Client: What chemical problem does this site pose?

Consultant: The target, a FecR domain-containing protein from Verrucomicrobiales, offers strands that mix charged and nonpolar side chains, flanked by loops containing glycine, asparagine and lysine. A binder has to cover the nonpolar parts while satisfying nearby charges and backbone groups. The structures and binding effects here are computed, not measured, and may be mistaken.

Client: The target sequence is: MKTATSTTLLSLLLLVGAHGDPLKSAKITQAVNEVQLFPEGSSARAAAIGDTISGATSVQTGRRSRSELTFTDNTVTRLGQNSVFSFRSGGRDMELTQGSILLQVPKSNGGATIRTATVTAAITGTTVMFEYSAGKWIKLITLEGTQKLFINGRKDPVLVPAGQMIVMHPNGQMVPNPVTIDIARLMATSALGGNGQFGPLSPKAEALIQETIDQQKQEKENGNLIPTFSVITGPGGRTGRGSILARTFPESHDSGGTQGP

The starting nanobody, our initial reference, is: QVQLQESGGGLVQAGGSLRLSCAASGTILRIIQMGWYRQAPGKEREFVATIFDDGVASYADSVKGRFTISRDNAKNTVYLQMNSLKPEDTAVYYCAVLAQVRDVERYWGQGTQVTVSS

Folding the sequences together gives this model.
């Protein structure tokens, strides 16, 4: 007689607390052309703006397609065309298995990891752009902040500061030094940037990327900045144009029929 | 090649505290990140907290201010101090370690039950 009423109230509180953990899901905040969701153990379906995606779901974009996912912690993920993206356990562990991504992780929320082929990047308060062409190359770009790369089979991690890129084969056997690239040009030409197709990134991320651009003014005047499609890892590890792969490598933007594949 | 030893779970009344521990052992080149996830019956496994090797920590909104993650790099051990426990914190808590042996892989513990009674 003395105990039954209190238990019912606490059961209701338990149900509320277990529902809707914001870190296990993301919302589709943009979807253009062919964007599909592949839930594990369920049929694929077309993505719609406002859809909530839980872990173990992959997102795929087709040709001339793009998507933006926003996590409840304000982590932003932009997918270019022909991309395959997934995340686990509330979006702290992400994977790009093909295509291109811009990933912005707010500093206040700690960090996240993203895997591309043999590379795992630790990203803490950083905006990065990755491109992965299976069997050909990966590009790993830091727009602001710093990322640390852990490469399968290699003992030393690689730091990639703001304004720099690594281009390497996905097998991870040859890891070149980072090269300084023209971030202003990249942001102006990439569909993933703030230049028209997705709208702006957060004001803080845009200010930090602008700081990277401002810090590159001297290197640009000295001729030390190169476009992303000009970077190659030819014999001897030098940069520049030279390999057929570098010349056919498409720009990382969704402009509808630039330099293929 | 990586073994995880979890401890510290149990039964506690609402408002109480528990401290979870997880020690990693084996042939390990480095431990990149350590953390905790939880799964209530009939629910998906969800993120609780992680900490990188440099001390940068992340928390789920539902536990911020109540839970504190820390690590002892010399012992390859991660801790979760859980204060002001609520019935909705009832779950199996899993240790997760992102480690490099040769390749970078995520390793999972067997889980420890935490039950918060009213």
């Amino acid at each position: 007689m003395k105990t039954a009423t209190s238990t019912t109230l606490l059961s209701l509180l338990l149900l509320v607390g277990a529902h809707g953990d914001p870190l296990k899901s993301a919302k589709i905040t943009q979807a253009v052309n062919e964007v599909q969701l592949f839930p594990e153990g369920s049929s694929a379906r077309a993505a719609a703006i406002g859809d909530t995606i839980s872990g173990a779901t992959s997102v795929q974009t087709g040709r001339r397609s793009r998507s933006e996912l926003t996590f409840t912690d304000n982590t932003v993920t932009r997918l270019g065309q022909n991309s395959v993206f997934s995340f686990r356990s509330g979006g702290r562990d992400m994977e790009l298995t093909q295509g291109s991504i811009l990933l912005q992780v707010p500093k206040s929320n700690g960090g996240a990891t993203i895997r591309t082929a043999t590379v795992t990047a630790a990203i803490t308060g950083t905006t990065v752009m990755f491109e992965y062409s299976a069997g050909k190359w990966i590009k790993l770009i830091t727009l602001e902040g710093t990322q640390k790369l852990f490469i399968n089979g290699r003992k030393d991690p690689v730091l990639v500061p703001a304004g720099q890129m690594i281009v390497m084969h996905p097998n991870g056997q040859m890891v070149p030094n980072p090269v300084t690239i023209d971030i202003a040009r990249l942001m102006a030409t990439s569909a993933l940037g703030g230049n028209g197709q997705f709208g702006p990134l957060s004001p803080k991320a845009e200010a930090l990327i602008q700081e990277t651009i401002d810090q590159q003014k001297q290197e640009k005047e000295n001729g030390n900045l190169i476009p992303t499609f000009s970077v190659i890892t030819g014999p001897g590890g030098r940069t520049g144009r030279g390999s057929i792969l570098a010349r056919t490598f498409p720009e990382s933007h969704d402009s509808g029929g630039t330099q293929g594949p | 090649q990586v073994q995880l030893q979890e401890s510290g779970g149990g039964l506690v009344q609402a408002g109480g505290s528990l401290r979870l521990s997880c020690a990693a052992s084996g042939t390990i080149l480095r431990i990149i990140q350590m953390g905790w996830y939880r799964q209530a019956p009939g629910k998906e496994r969800e993120f609780v907290a992680t900490i990188f090797d440099d001390g940068v920590a992340s928390y789920a909104d539902s536990v911020k201010g109540r839970f504190t993650i820390s690590r002892d790099n010399a012992k390859n051990t991660v801790y979760l101090q859980m204060n002001s426990l609520k019935p909705e914190d009832t779950a199996v808590y899993y240790c997760a370690v992102l480690a490099q042996v040769r390749d970078v892989e995520r390793y999972w513990g067997q889980g420890t039950q935490v039950t918060v009674s009213s």

Numbering is sequential along each chain, not by an antibody scheme. What does S58Q do?

Consultant: It is predicted to be helpful. In binder CDR2, Ser58 hydrogen-bonds to the backbone of target Asn109, whereas Gln58 reaches the Gly110 backbone and Thr124. The longer amide probably bridges these partners better, although the pose shifts and some contacts elsewhere are lost. This becomes the reference.

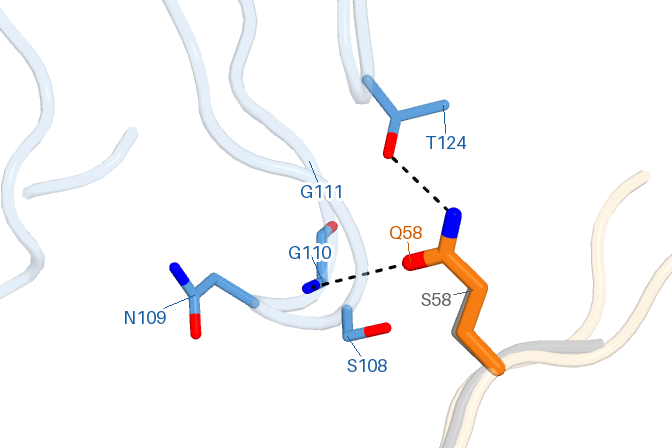
S58Q beside target Asn109, Gly110 and Thr124, with the old side chain gray, the new one orange and target residues blue. These views use one predicted model apiece and draw its polar contacts as dashes; the description keeps to bonds found in a majority of the models.

Client: And E105P?

Consultant: That is expected to hurt badly. Glu105 in CDR3 forms salt bridges with target Arg88 and Arg115, and with proline no reliable pose emerges. Proline removes the charge and restricts the backbone, and either could matter.

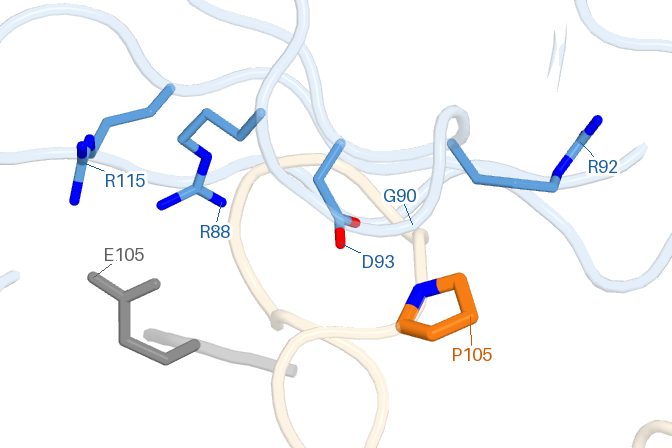
E105P laid onto the reference pose, near target Arg88 and Arg115.

Client: What about R30Y, I32F and R106N together?

Consultant: The combination is predicted to be very harmful. In the reference, Arg30 and Ile32 of CDR1 rest against target Phe150, Arg30 bonds to the Lys155 backbone, and binder Arg106 pairs with target Asp93. The variant cannot be placed with confidence, so no single change can be blamed.

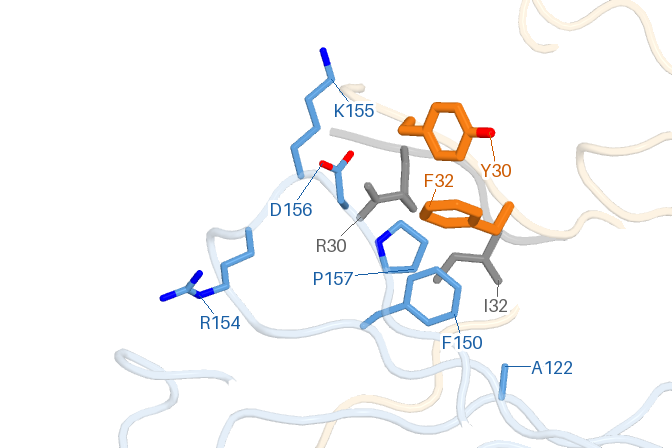
R30Y and I32F laid onto the reference pose, near target Phe150 and Lys155.

Client: Suppose we make A57T, R102H and D103R.

Consultant: These are expected to help, and the variant becomes the reference. In CDR3, Arg102 only grazes the target, while His102 lies against Asn152 and makes a backbone hydrogen bond with Gly153. Arg103 trades the aspartate's hydrogen bond to Asn152 for packing against Asn152 and Arg115, which may outweigh the repulsion between arginines. Binder position 57 has no lasting contact either way. The credit is shared.

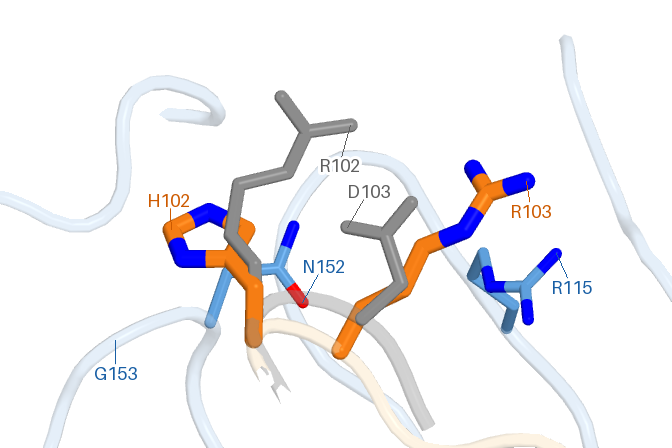
D103R and R102H with target Arg115, Asn152 and Gly153.

Client: How do I32W, L98R and R106N fare?

Consultant: They are predicted to be severely harmful, leaving no dependable pose. Tryptophan adds bulk where Ile32 meets target Phe150, arginine puts a charge where Leu98 of CDR3 covers target Thr113, and asparagine cannot keep the salt bridge to Asp93. Any of these might be responsible.

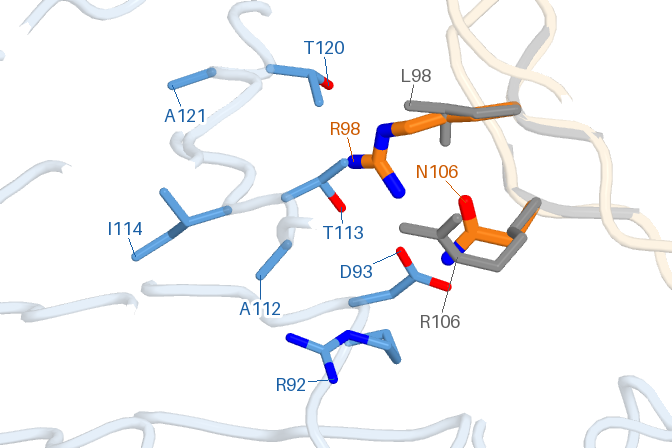
R106N and L98R laid onto the reference pose, near target Asp93 and Thr113.

Client: What happens with Y59N?

Consultant: It is predicted to be harmless, with no real gain. Tyrosine and asparagine at this CDR2 position both merely brush target Ser108, so the ring probably contributes little. The reference stays.

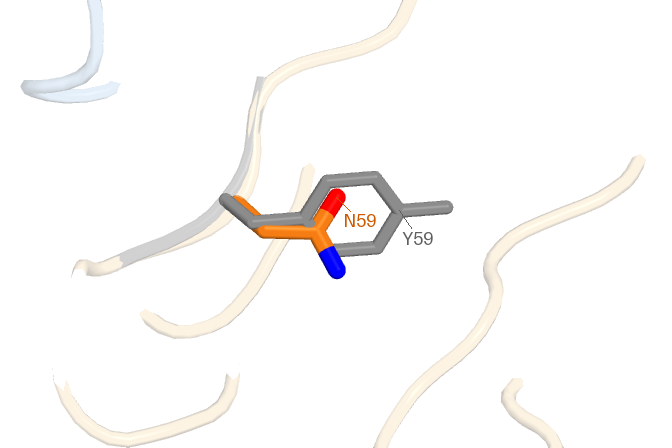
Y59N, with no target residue close enough to be drawn.

Client: And I32R alone?

Consultant: Expect it to hurt greatly. Arg32 still touches target Phe150 and adds hydrogen bonds to the Arg154 and Lys155 backbone. But the pose shifts, and binder Arg30 loses its hold on Phe150 and Lys155. The new arginine seems to displace its neighbor, so added bonds need not mean a better interface.

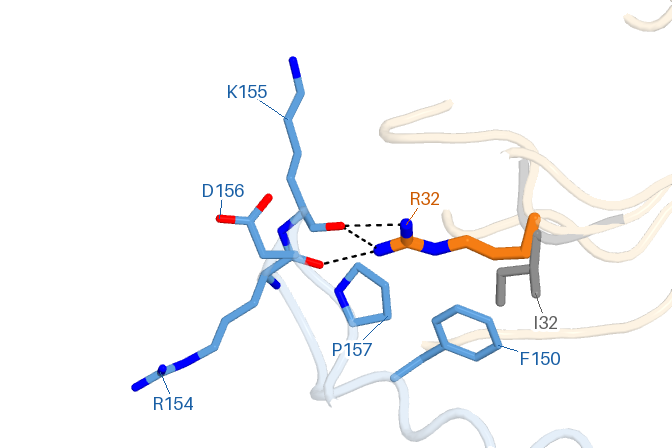
I32R with target Phe150, Arg154 and Lys155.

Client: What of Q58S, H102R and R103P?

Consultant: A strongly harmful effect is predicted. Ser58 loses the glutamine's bonds to target Gly110 and Thr124, while Arg102 and Pro103 only skim Asn152, giving up the Gly153 bond and the Arg115 packing. CDR2 and CDR3 both appear to loosen.

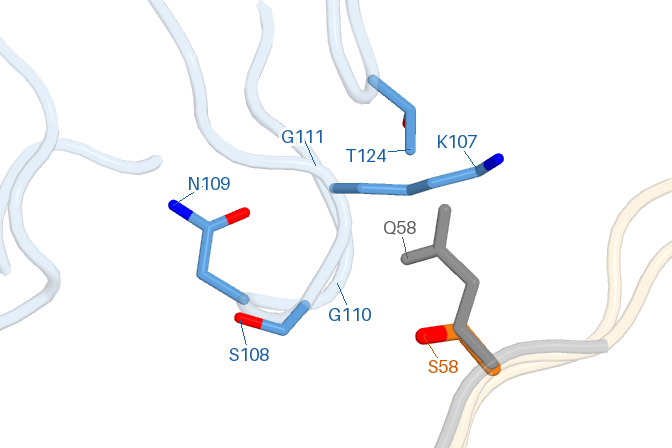
Q58S with target Ser108, Gly110 and Thr124.

Client: And Q58S with Q100Y?

Consultant: This pair is expected to hurt considerably. Ser58 again makes only glancing contact. In CDR3, Tyr100 keeps the glutamine's bond to the backbone of target Ile151, but binder His102 comes away from Asn152 and Gly153. The ring may unsettle that loop, though the serine could account for the loss.

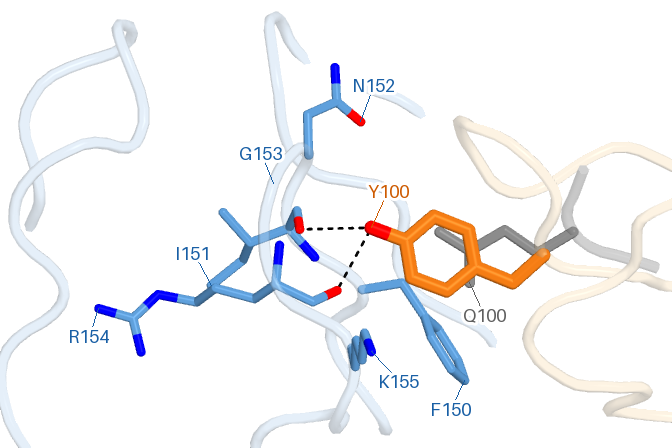
Q100Y with target Ile151, Asn152 and Gly153.

Client: What does E105Y do?

Consultant: It is predicted to be very harmful. Glu105 pairs with target Arg115, whereas tyrosine finds no stable partner. Since proline also fares badly here, the negative charge is probably what counts.

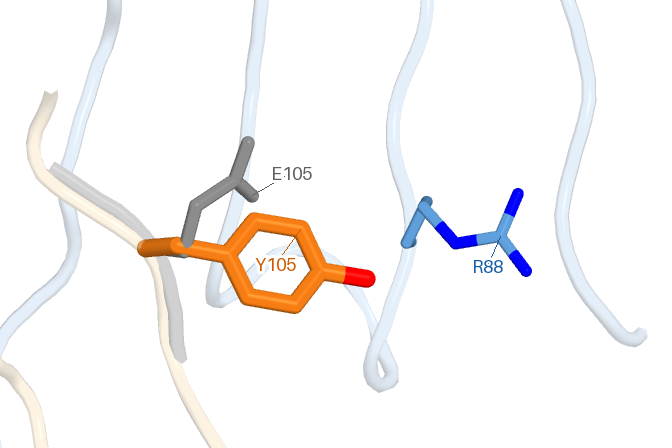
E105Y near target Arg88.

Client: How about L29I, R103K and R106K?

Consultant: Together they are expected to hurt badly. No trustworthy pose remains to replace the packing of CDR1 Leu29 on target Lys155, Arg103 on Arg115 and Asn152, and Arg106 on Asp93. Every charge is preserved, so shape or hydrogen-bond geometry may matter, though I cannot say at which position.

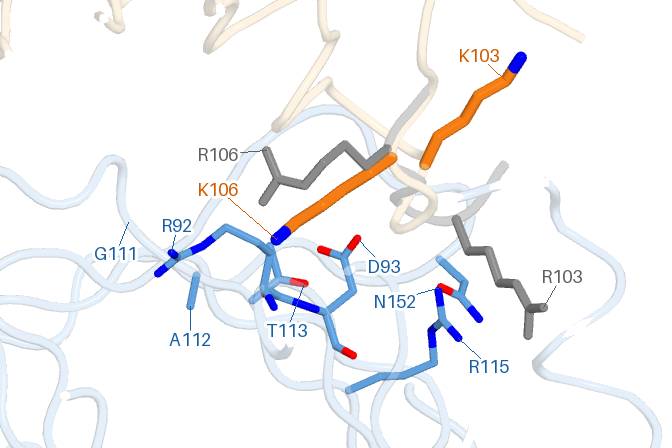
R103K and R106K laid onto the reference pose, near target Asp93, Arg115 and Asn152.

Client: And L29F, Q100R and H102R?

Consultant: The prediction is that they are highly harmful. Phe29 sits against target Lys155 as leucine does. Arg100, however, bonds to the backbone of Arg154 instead of Ile151, Arg102 has no lasting contact, and binder Arg103 leaves Asn152. CDR3 may be losing its fit along this loop.

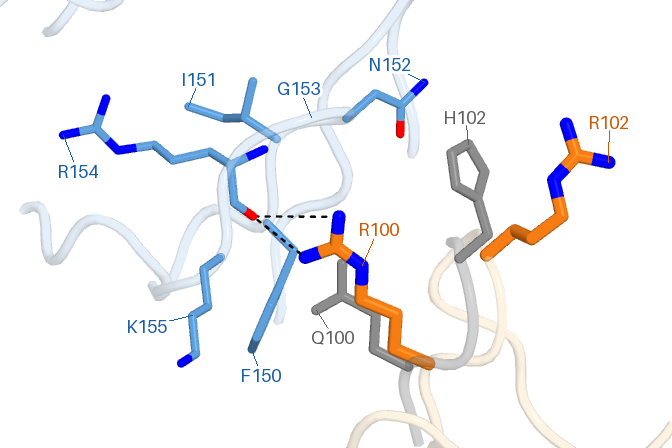
Q100R and H102R with target Ile151, Asn152 and Arg154.

Client: What about H102R by itself?

Consultant: Alone, it is predicted to be harmless. Arginine keeps both the packing on target Asn152 and the bond to Gly153, which runs between backbones and needs no particular side chain. That suggests its companion changes drive the earlier gain and losses. We keep histidine.

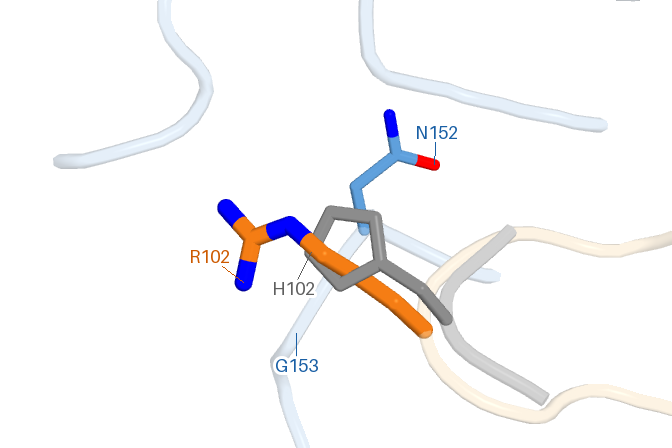
H102R with target Asn152 and Gly153.

Client: Then R30F with H102Q?

Consultant: The variant is expected to hurt. Phe30 stays against target Phe150 but cannot make arginine's hydrogen bond to the Lys155 backbone. Gln102 retains the Gly153 bond while losing the Asn152 packing. Either loss could contribute.

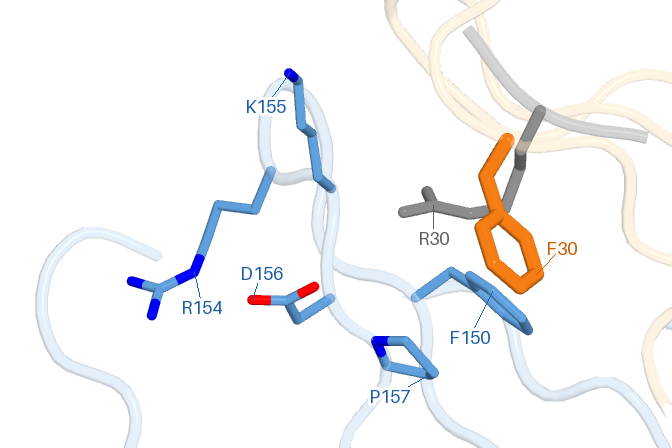
R30F with target Phe150 and Lys155.

Client: And R30Y with Y59N?

Consultant: This pair is predicted to be helpful and becomes the reference. Tyr30 also gives up the Lys155 bond, but it lies against both target Phe150 and Pro157, surfaces that suit an aromatic ring. Asn59 has no steady contact, while binder Gln58 now bonds to the Asn109 backbone in place of Thr124. Y59N alone makes little difference, so tyrosine is the likelier cause, although it is never tested singly.

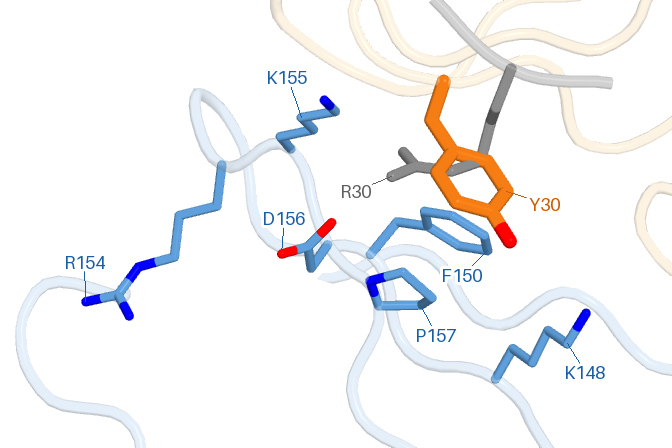
R30Y with target Phe150, Lys155 and Pro157.

Client: What follows from Y30R, Q58S and H102R?

Consultant: They are expected to hurt substantially. Arg30 regains the bond to target Lys155 but leaves Pro157, Ser58 loses the bonds to Asn109 and Gly110, and the pose shifts. Arg102 keeps the Gly153 bond, so the other reversions are the likelier causes.

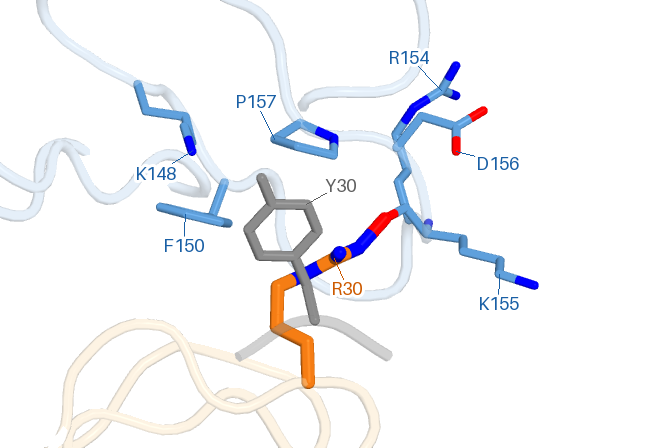
Y30R with target Phe150, Lys155 and Pro157.

Client: Which design comes out best overall?

Consultant: The one carrying R30Y, A57T, S58Q, Y59N, R102H and D103R. It is predicted to be far better than the start, with a confidently modelled interface.

Its sequence is: QVQLQESGGGLVQAGGSLRLSCAASGTILYIIQMGWYRQAPGKEREFVATIFDDGVTQNADSVKGRFTISRDNAKNTVYLQMNSLKPEDTAVYYCAVLAQVHRVERYWGQGTQVTVSS

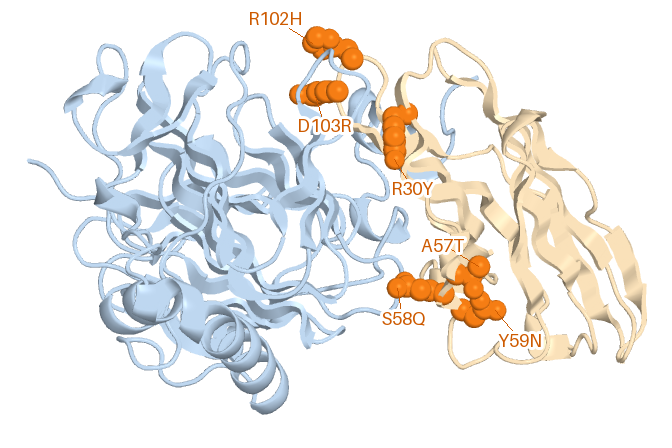
The whole final complex, with the target pale blue, the binder pale orange and side chains that differ from the start as orange spheres.

Client: So what does this target want from a binder?

Consultant: The predictions favor glutamine at binder position 58, reaching the target backbone at Asn109 and Gly110. Around target Phe150 they favor a compact, nonpolar Ile32 and Tyr30, which extends to Pro157. In CDR3 they favor Gln100 bonding to the target's Ile151 backbone, Leu98 over Thr113, Arg103 against Asn152 and Arg115, and Arg106 paired with Asp93, though those preferences rest on combined changes. Glu105 is worth keeping, even though its salt bridge is not evident in the final model.

Position 59 accepts tyrosine or asparagine, and 102 histidine or arginine. The predictions argue against replacing Glu105 with proline or tyrosine, putting arginine at 32 and, less directly, using large rings at 32 or returning to serine at 58.